# Minibinder variants against RecO

The target was the DNA repair protein RecO from Azobacteroides pseudotrichonymphae genomovar. CFP2.

Target sequence: MLYKTKAITLYNINYNDNYSIVHVLTEEFGPVSYLTAKFKKQKTHLSKSFFHPLSLVELEVEHKNLREIQYIKEAKTYIPLVSLLNNPIKSSICIFLAEFISKALKEKQSDKLLFNYILQSIQVLEFIEKNYSNFHLVFTIRLSQFLGFYPNNTDYSKGMYFDMQNGIFVQQQPPHTHFVHSDDSWIVAKLLQMNYENMFHFQFTRNERKKIISQILEYYYLHLGGFSKIKSLAILHSVFD

Starting minibinder: MIEEIKRLAEEREKYEDWPESSMVAFLLDLAEKPPKKRKRFIKLARIWLKNYKDMYEERKRRQ

Predicted starting complex, target first:
Amino acid sequence: MLYKTKAITLYNINYNDNYSIVHVLTEEFGPVSYLTAKFKKQKTHLSKSFFHPLSLVELEVEHKNLREIQYIKEAKTYIPLVSLLNNPIKSSICIFLAEFISKALKEKQSDKLLFNYILQSIQVLEFIEKNYSNFHLVFTIRLSQFLGFYPNNTDYSKGMYFDMQNGIFVQQQPPHTHFVHSDDSWIVAKLLQMNYENMFHFQFTRNERKKIISQILEYYYLHLGGFSKIKSLAILHSVFD
Amino acid sequence: MIEEIKRLAEEREKYEDWPESSMVAFLLDLAEKPPKKRKRFIKLARIWLKNYKDMYEERKRRQ
Repeated sequence: MLYKTKAITLYNINYNDNYSIVHVLTEEFGPVSYLTAKFKKQKTHLSKSFFHPLSLVELEVEHKNLREIQYIKEAKTYIPLVSLLNNPIKSSICIFLAEFISKALKEKQSDKLLFNYILQSIQVLEFIEKNYSNFHLVFTIRLSQFLGFYPNNTDYSKGMYFDMQNGIFVQQQPPHTHFVHSDDSWIVAKLLQMNYENMFHFQFTRNERKKIISQILEYYYLHLGGFSKIKSLAILHSVFD
Repeated sequence: MIEEIKRLAEEREKYEDWPESSMVAFLLDLAEKPPKKRKRFIKLARIWLKNYKDMYEERKRRQ
């Protein structure tokens, strides 16, 4: 059956000599794998630029319930991304987000609110001109809200620990190893205060941002089964000086 | 610079069955277009290719 859906492309892989698999987050069907003609060997109307990381497209697809791999019939740009493609810092953030989304959502069913959050977040990154070094921190922690494990942000005070297993601030050191010590828990409290409008006010050192994203990834590992290592962090660290 | 883009593209093809190699292809595509940030995109592509190549060869060795 043919469907039209808004979609966000994530990554592609070689399938055989004639085809690639493109992994896509769709509004209507969640994450789906589609076959497409190999970009390098064919000069078709399905340009490889439609399938770059985080491309915002509208797809016409044939979808069958019993198969994991479906077919793309047509694609067109839904929202053009100029700044992301011309700014090496934004392109590196884009690569990280595509990997993060693919690994965080691989078992997720369709969720239009989640799709819209990601779509809007990509547009924030496209149009923001400066002071976006905290963007990936806000995106990743807030995404956990749509996945059902956003930390309980009640009543932080100095001297508390952050219990990563329970997602809460506590007065005493937890009886397990997955916590943020009271000396560092203020960073988690600040992270939970951030949004896209106020994130420029939160000044972290490069090392603090590295620690924060590592803590977010550990939190995801604890709360999201099948979440695997994010390989793109090395590039993110290199572009933030 | 065009020669370096071609060299990196040919090297990436050895790993094209691994998802992360498509990110190198993306950076190389950006480097081919208007030249304003070409050097920076080539540098990023080289860094990404090295990281993924090392990971890919380690995985292959374990199998």

Every structure and outcome here was predicted by computer, and none was measured in a lab.

1. E16->N, S22->L and M23->Y were evaluated together, and this mutant was predicted to bind far more weakly than the starting parent sequence. Binder E16 and S22 had hydrogen-bonded to the backbone of target N14 and N12, while M23 lay against target P53 and I95. The mutant could not be placed reliably, leaving the cause unclear.

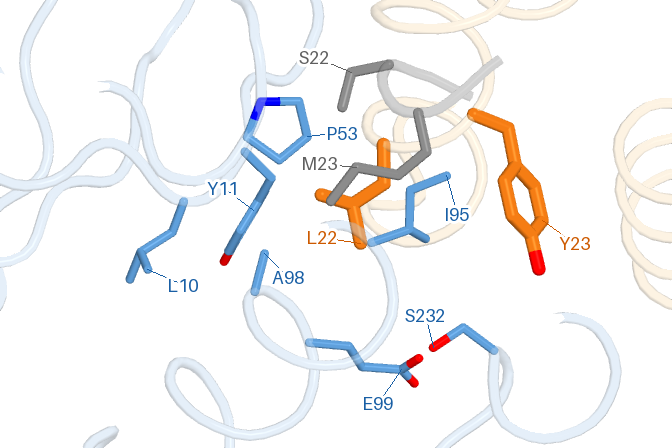
S22->L and M23->Y near target Y11, P53 and I95, with old side chains gray, new ones orange and target residues blue. In every panel, a dashed line is a polar contact in that particular model; some don't hold up in repeat predictions, and the text doesn't count them.

2. Binding was assessed for E16->K, W18->D and M23->A, and was predicted to be probably weaker than the parent's. The small alanine kept target I95 but no longer reached P53, and binder K16 sat near the similarly charged target K38. Binder S22 also lost its hydrogen bond. Thinner packing or repulsion may have contributed.

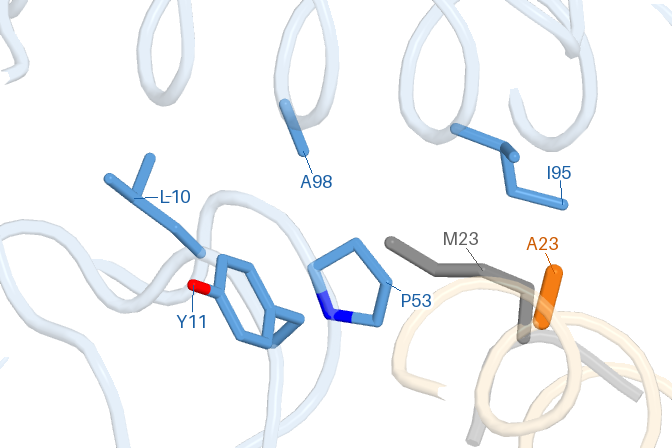
M23->A beside target P53, I95 and A98.

3. Next to the parent sequence, the W48->L mutant was predicted to bind about equally well. Leucine kept the tryptophan's contacts with target S232 and I235 but gave up I95, suggesting that the large ring was dispensable. The parent stayed unchanged.

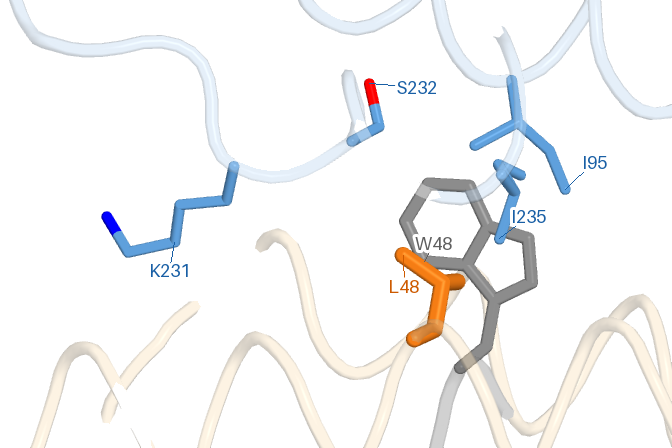
W48->L among target I95, S232 and I235.

4. M23->W, L27->Y and D29->Y on the binder sent predicted binding far below the parent's. M23 and L27 had both rested on target I95, while D29 made a salt bridge to target K48 and a hydrogen bond to H52. Larger rings may have crowded that surface, but no dependable arrangement emerged to show it.

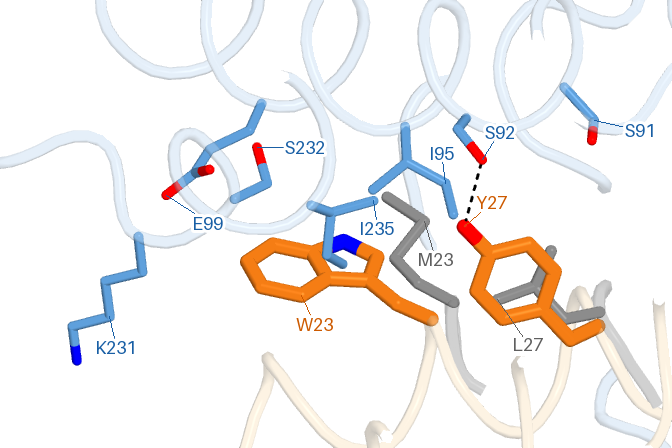
M23->W and L27->Y near target S92, I95 and E99.

5. Against this target, the mutant with P19->I, F26->S and R40->W was a far worse predicted binder than the parent, with no convincing placement. P19 had touched target Y11 and I13, R40 target P88, and F26 target H52, P53, L85 and I95. Serine would cover little of that largely hydrophobic patch, though its effect was not isolated.

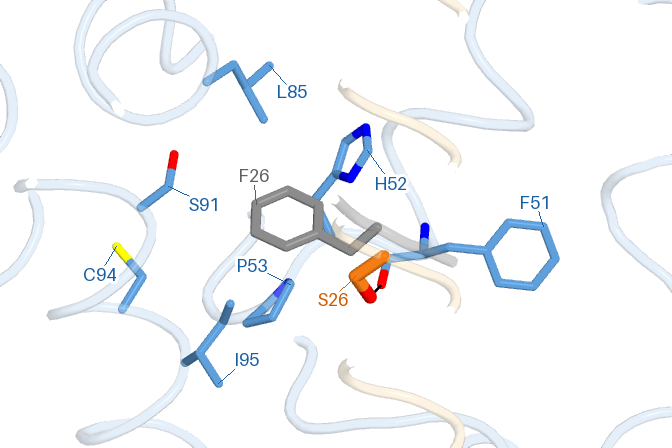
F26->S facing target H52, P53, L85 and I95.

6. The model indicated that W48->L, N51->E and M55->D strengthened the interface. D55 made a salt bridge with target K231, which methionine had only leaned on, and E51 lay at the fringe of target K229 and K231. L48 touched target S232. Since W48->L alone had been neutral, the gain plausibly came from placing acids near these lysines. All three replacements entered the parent sequence.

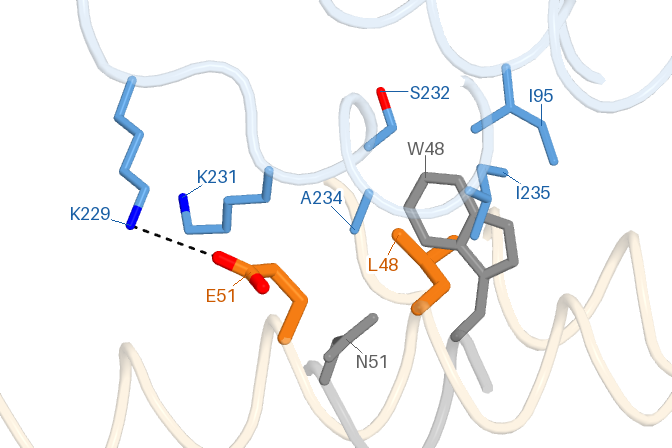
W48->L and N51->E near target K229, K231 and S232.

7. W18->D, K37->E and Y52->V were evaluated next, and the mutant was predicted to bind far more strongly than its parent. Where tryptophan had grazed target I13, D18 formed a salt bridge with target K231, as did binder E20. V52 drew back from that lysine, while E37 stayed on target P88 but lost K37's hydrogen bond to target N86. Extra negative charge may have suited the target, although no replacement could be credited alone. All three were carried forward.

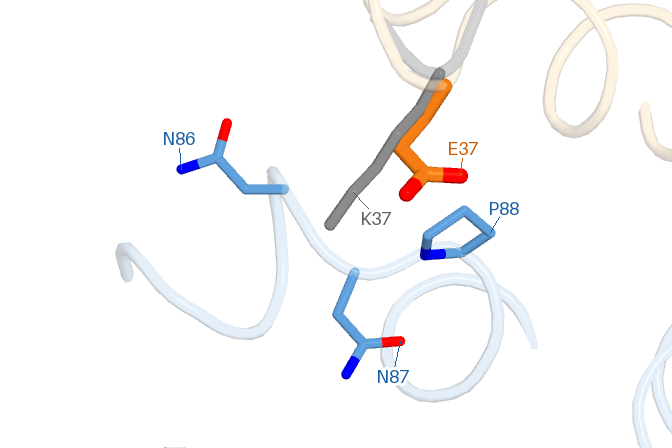
K37->E beside target N86, N87 and P88.

8. When P34->N was assessed, its computed binding was stronger than the parent's. The loop proline had made no lasting contact, and asparagine only brushed target N86, while binder F41 gained contact with target S91. These small changes hardly explained the gain; perhaps removing the rigid proline let the loop settle. This mutant became the parent sequence.

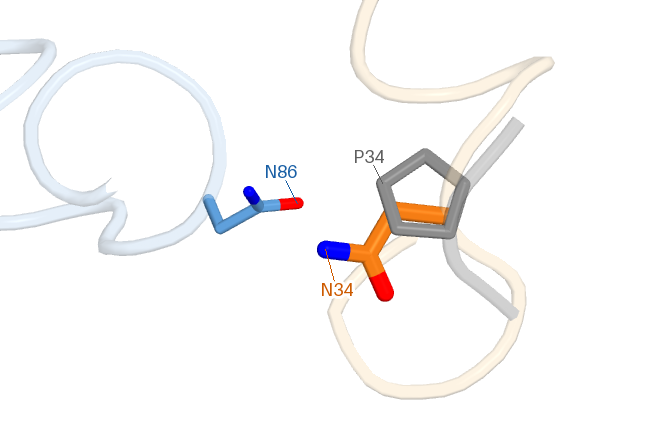
P34->N near target N86.

9. Compared with that parent, the mutant with S22->F, F26->K and L30->M was predicted to bind about as well and was not kept. F22 traded a hydrogen bond to target N12 for wider packing on Y11, N12 and P53. K26 lost target L85 and I95 but hydrogen-bonded to the backbone of K48, and position 30 shifted from target L85 to S91. Gains may have offset losses.

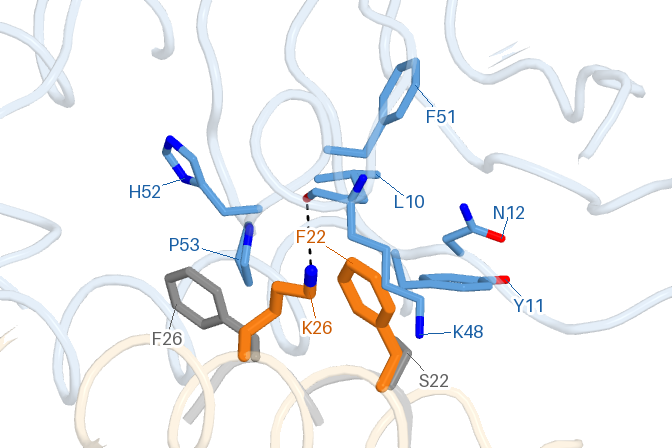
F26->K and S22->F near target Y11, N12, K48 and P53.

10. With E20->L, F26->W and E51->F on the binder, predicted binding went down from the parent's. Removing the acids cost salt bridges to target K103, K229 and K231, and binder D18 lost its bridge too. Tryptophan added target S91 and C94, so broader contact was no guarantee of improvement. Either its bulk or the lost charges could have been responsible.

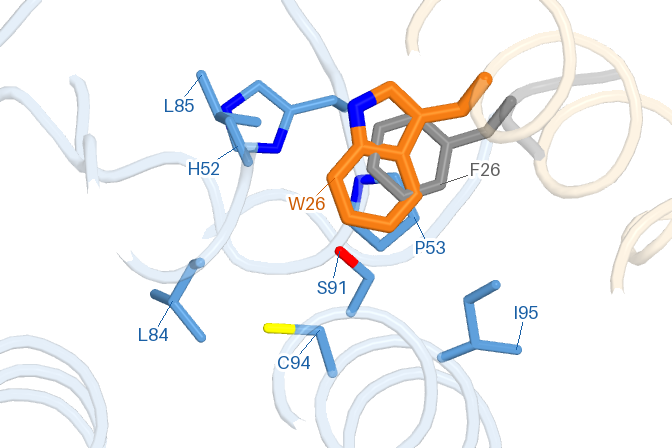
F26->W among target H52, P53, L85, C94 and I95.

11. Toward RecO, the mutant with D17->E, D18->E and E51->I was about as good a predicted binder as the parent, which was retained. Position 17 remained peripheral, E18 lost the salt bridge to target K231, and I51 lost the one to target K229 while still touching K231. Neither bridge seemed essential, though new hydrogen bonds to target H45 and N86 may have compensated.

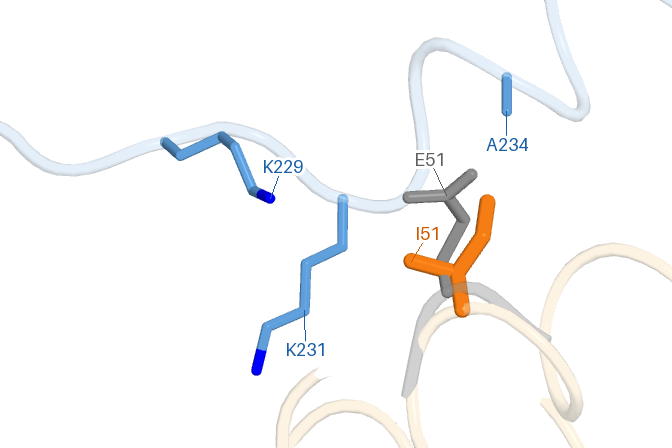
E51->I beside target K229, K231 and A234.

12. According to the model, E16->H, E20->L and I47->M left the interface about as strong as the parent's. H16 lost the hydrogen bond to target N14, and M47 touched target S238 in place of A234 and I235. L20 still lay against target E99 and K231, giving up salt bridges but also removing a negative charge beside E99, possibly an even trade. None was adopted.

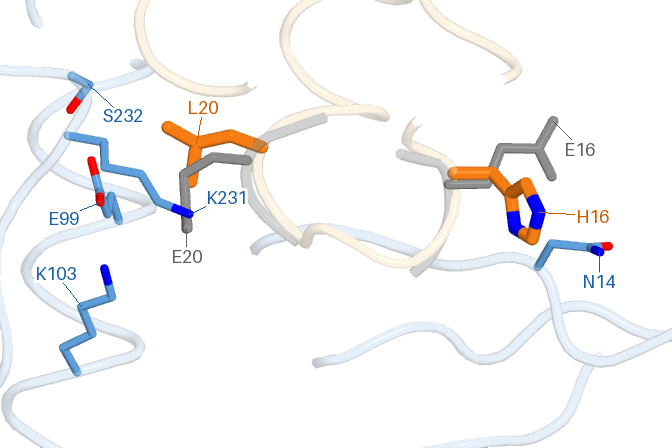
E20->L and E16->H near target N14, E99, K103 and K231.

13. E16->G, E20->L and E51->I were evaluated, and this mutant was predicted to bind about as strongly as the parent, which stayed in place. Glycine hydrogen-bonded to target N14 through its backbone, needing no side chain. L20 and I51 lost their salt bridges but kept touching target K231. This tolerance hinted that the large rings in mutant 10 had mattered more than its missing acids.

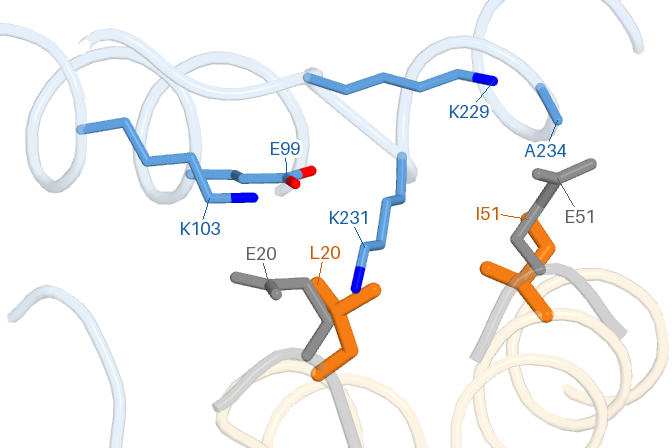
E20->L and E51->I near target E99, K103, K229 and K231.

14. Assessed alone, E16->K gave about the same predicted binding as the parent and was not retained. Lysine lost the hydrogen bond to target N14, and binder S22 let go of target N12, while binder N34 gained a hydrogen bond to target N86. The polar contacts along that target strand appeared to contribute little.

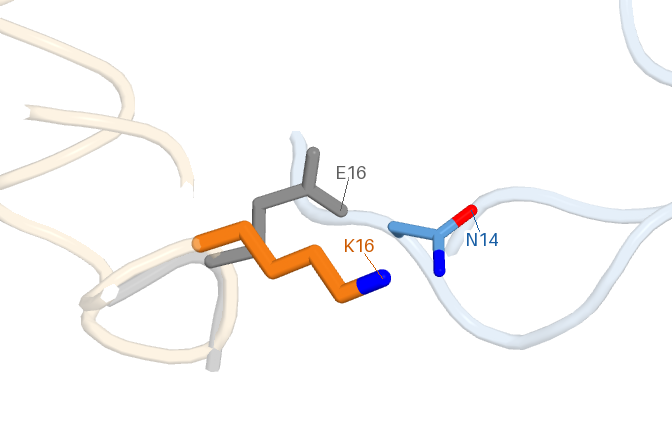
E16->K beside target N14.

15. Next to the parent, the M23->K mutant was expected to bind about equally well, and it was set aside. Lysine kept target I95 and exchanged A98 and E99 for P53, while binder E20 lost its salt bridges. The long hydrocarbon stem of lysine probably stood in for methionine.

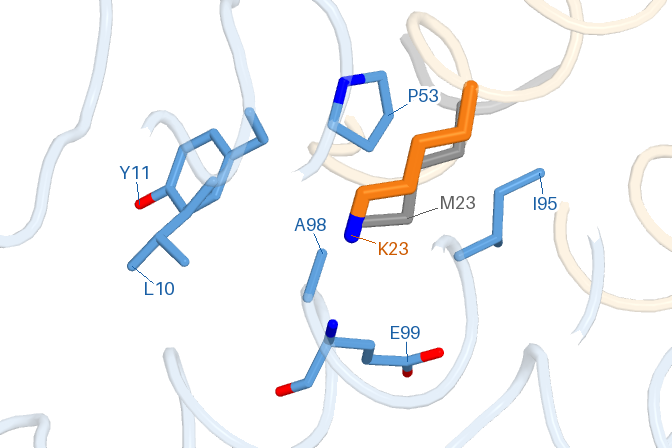
M23->K among target P53, I95, A98 and E99.

16. D18->E, F41->Y and E51->I on the binder left predicted binding flat, and the parent unchanged. Tyrosine kept the ring's contacts with target P88 and S91 and added hydrogen bonds to S91 and the N87 backbone. Binder positions 18 and 51 lost their salt bridges, as in mutant 11, so the added hydroxyl brought no evident benefit.

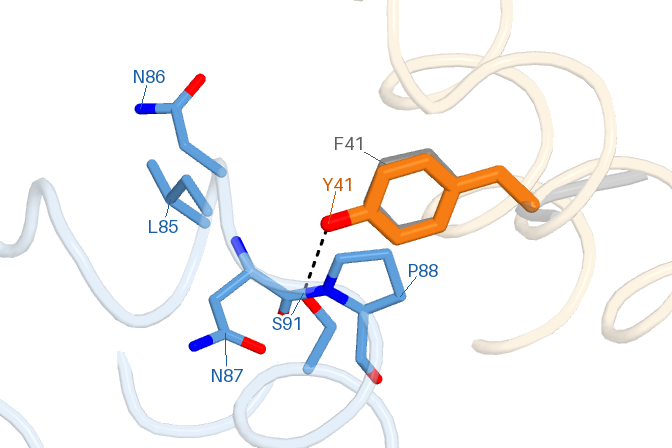
F41->Y beside target N87, P88 and S91.

17. For this target, the E20->K mutant was a worse predicted binder than the parent. Glutamate had paired with target K103 and K231; lysine merely touched K231, and binder D18 lost its bridge as well. Because mutants with neutral leucine here could match the parent, repulsion from the target lysines was a likelier cause than lost pairing alone.

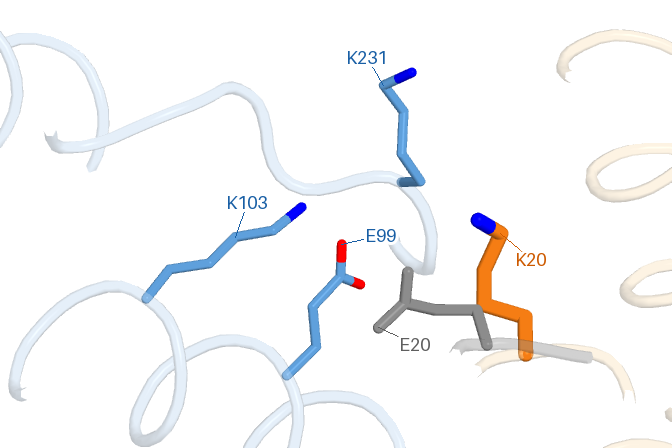
E20->K near target E99, K103 and K231.

18. In the model, S22->T, N34->L and V52->Y left binding about level with the parent's. Threonine preserved serine's hydrogen bond to the target N12 backbone and also reached I13. L34 settled against target N86, and Y52 touched target K231 as valine had. The added packing brought no apparent advantage, and none was kept.

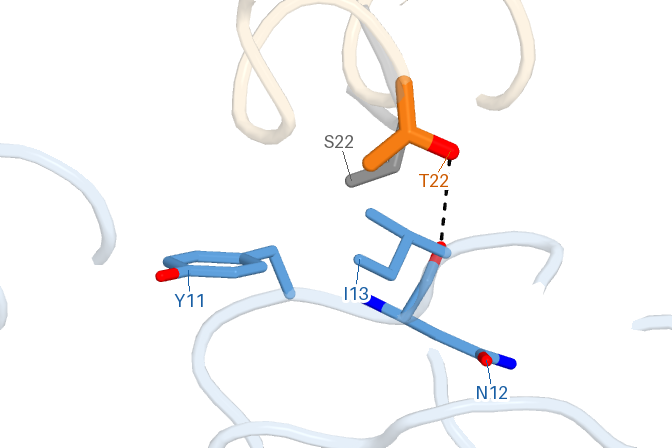
S22->T beside target Y11, N12 and I13.

The best design overall was mutant 8, which carried W18->D, P34->N, K37->E, W48->L, N51->E, Y52->V and M55->D. It was predicted to bind far better than the start, with a confidently modelled interface.

Final sequence: MIEEIKRLAEEREKYEDDPESSMVAFLLDLAEKNPKERKRFIKLARILLKEVKDDYEERKRRQ

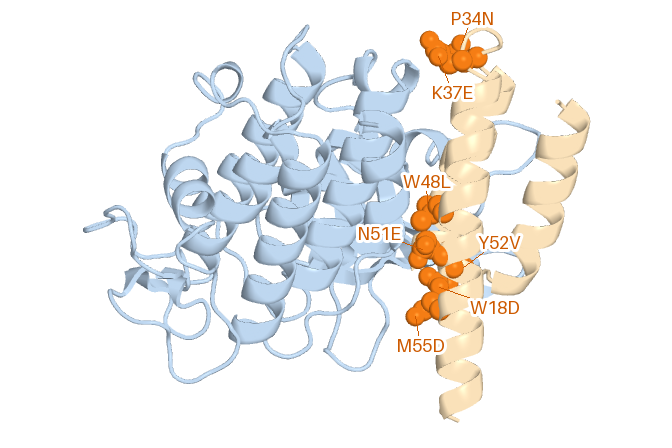
The final complex, with the target pale blue, the binder pale orange and side chains that differ from the start as orange spheres.

The predictions favored a mostly hydrophobic center, with binder M23, F26, L27 and L30 covering the target surface around P53, L85 and I95. Alongside, binder F41, L44, I47 and L48 spanned target P88, S91, S232 and I235. Leucine sufficed at binder position 48, a long flexible side chain served at 23, and asparagine was preferred to proline in the loop at 34.

They also favored acids facing target K103, K229 and K231, supplied by binder D18, E20, E51 and D55. Some of those salt bridges could be spared, as could the hydrogen bonds from binder positions 16 and 22. The clearest thing to avoid was a positive charge at binder position 20. Large aromatics at 23 or 27, and serine or tryptophan at 26, also accompanied weaker predicted binding, though only in combination with other replacements.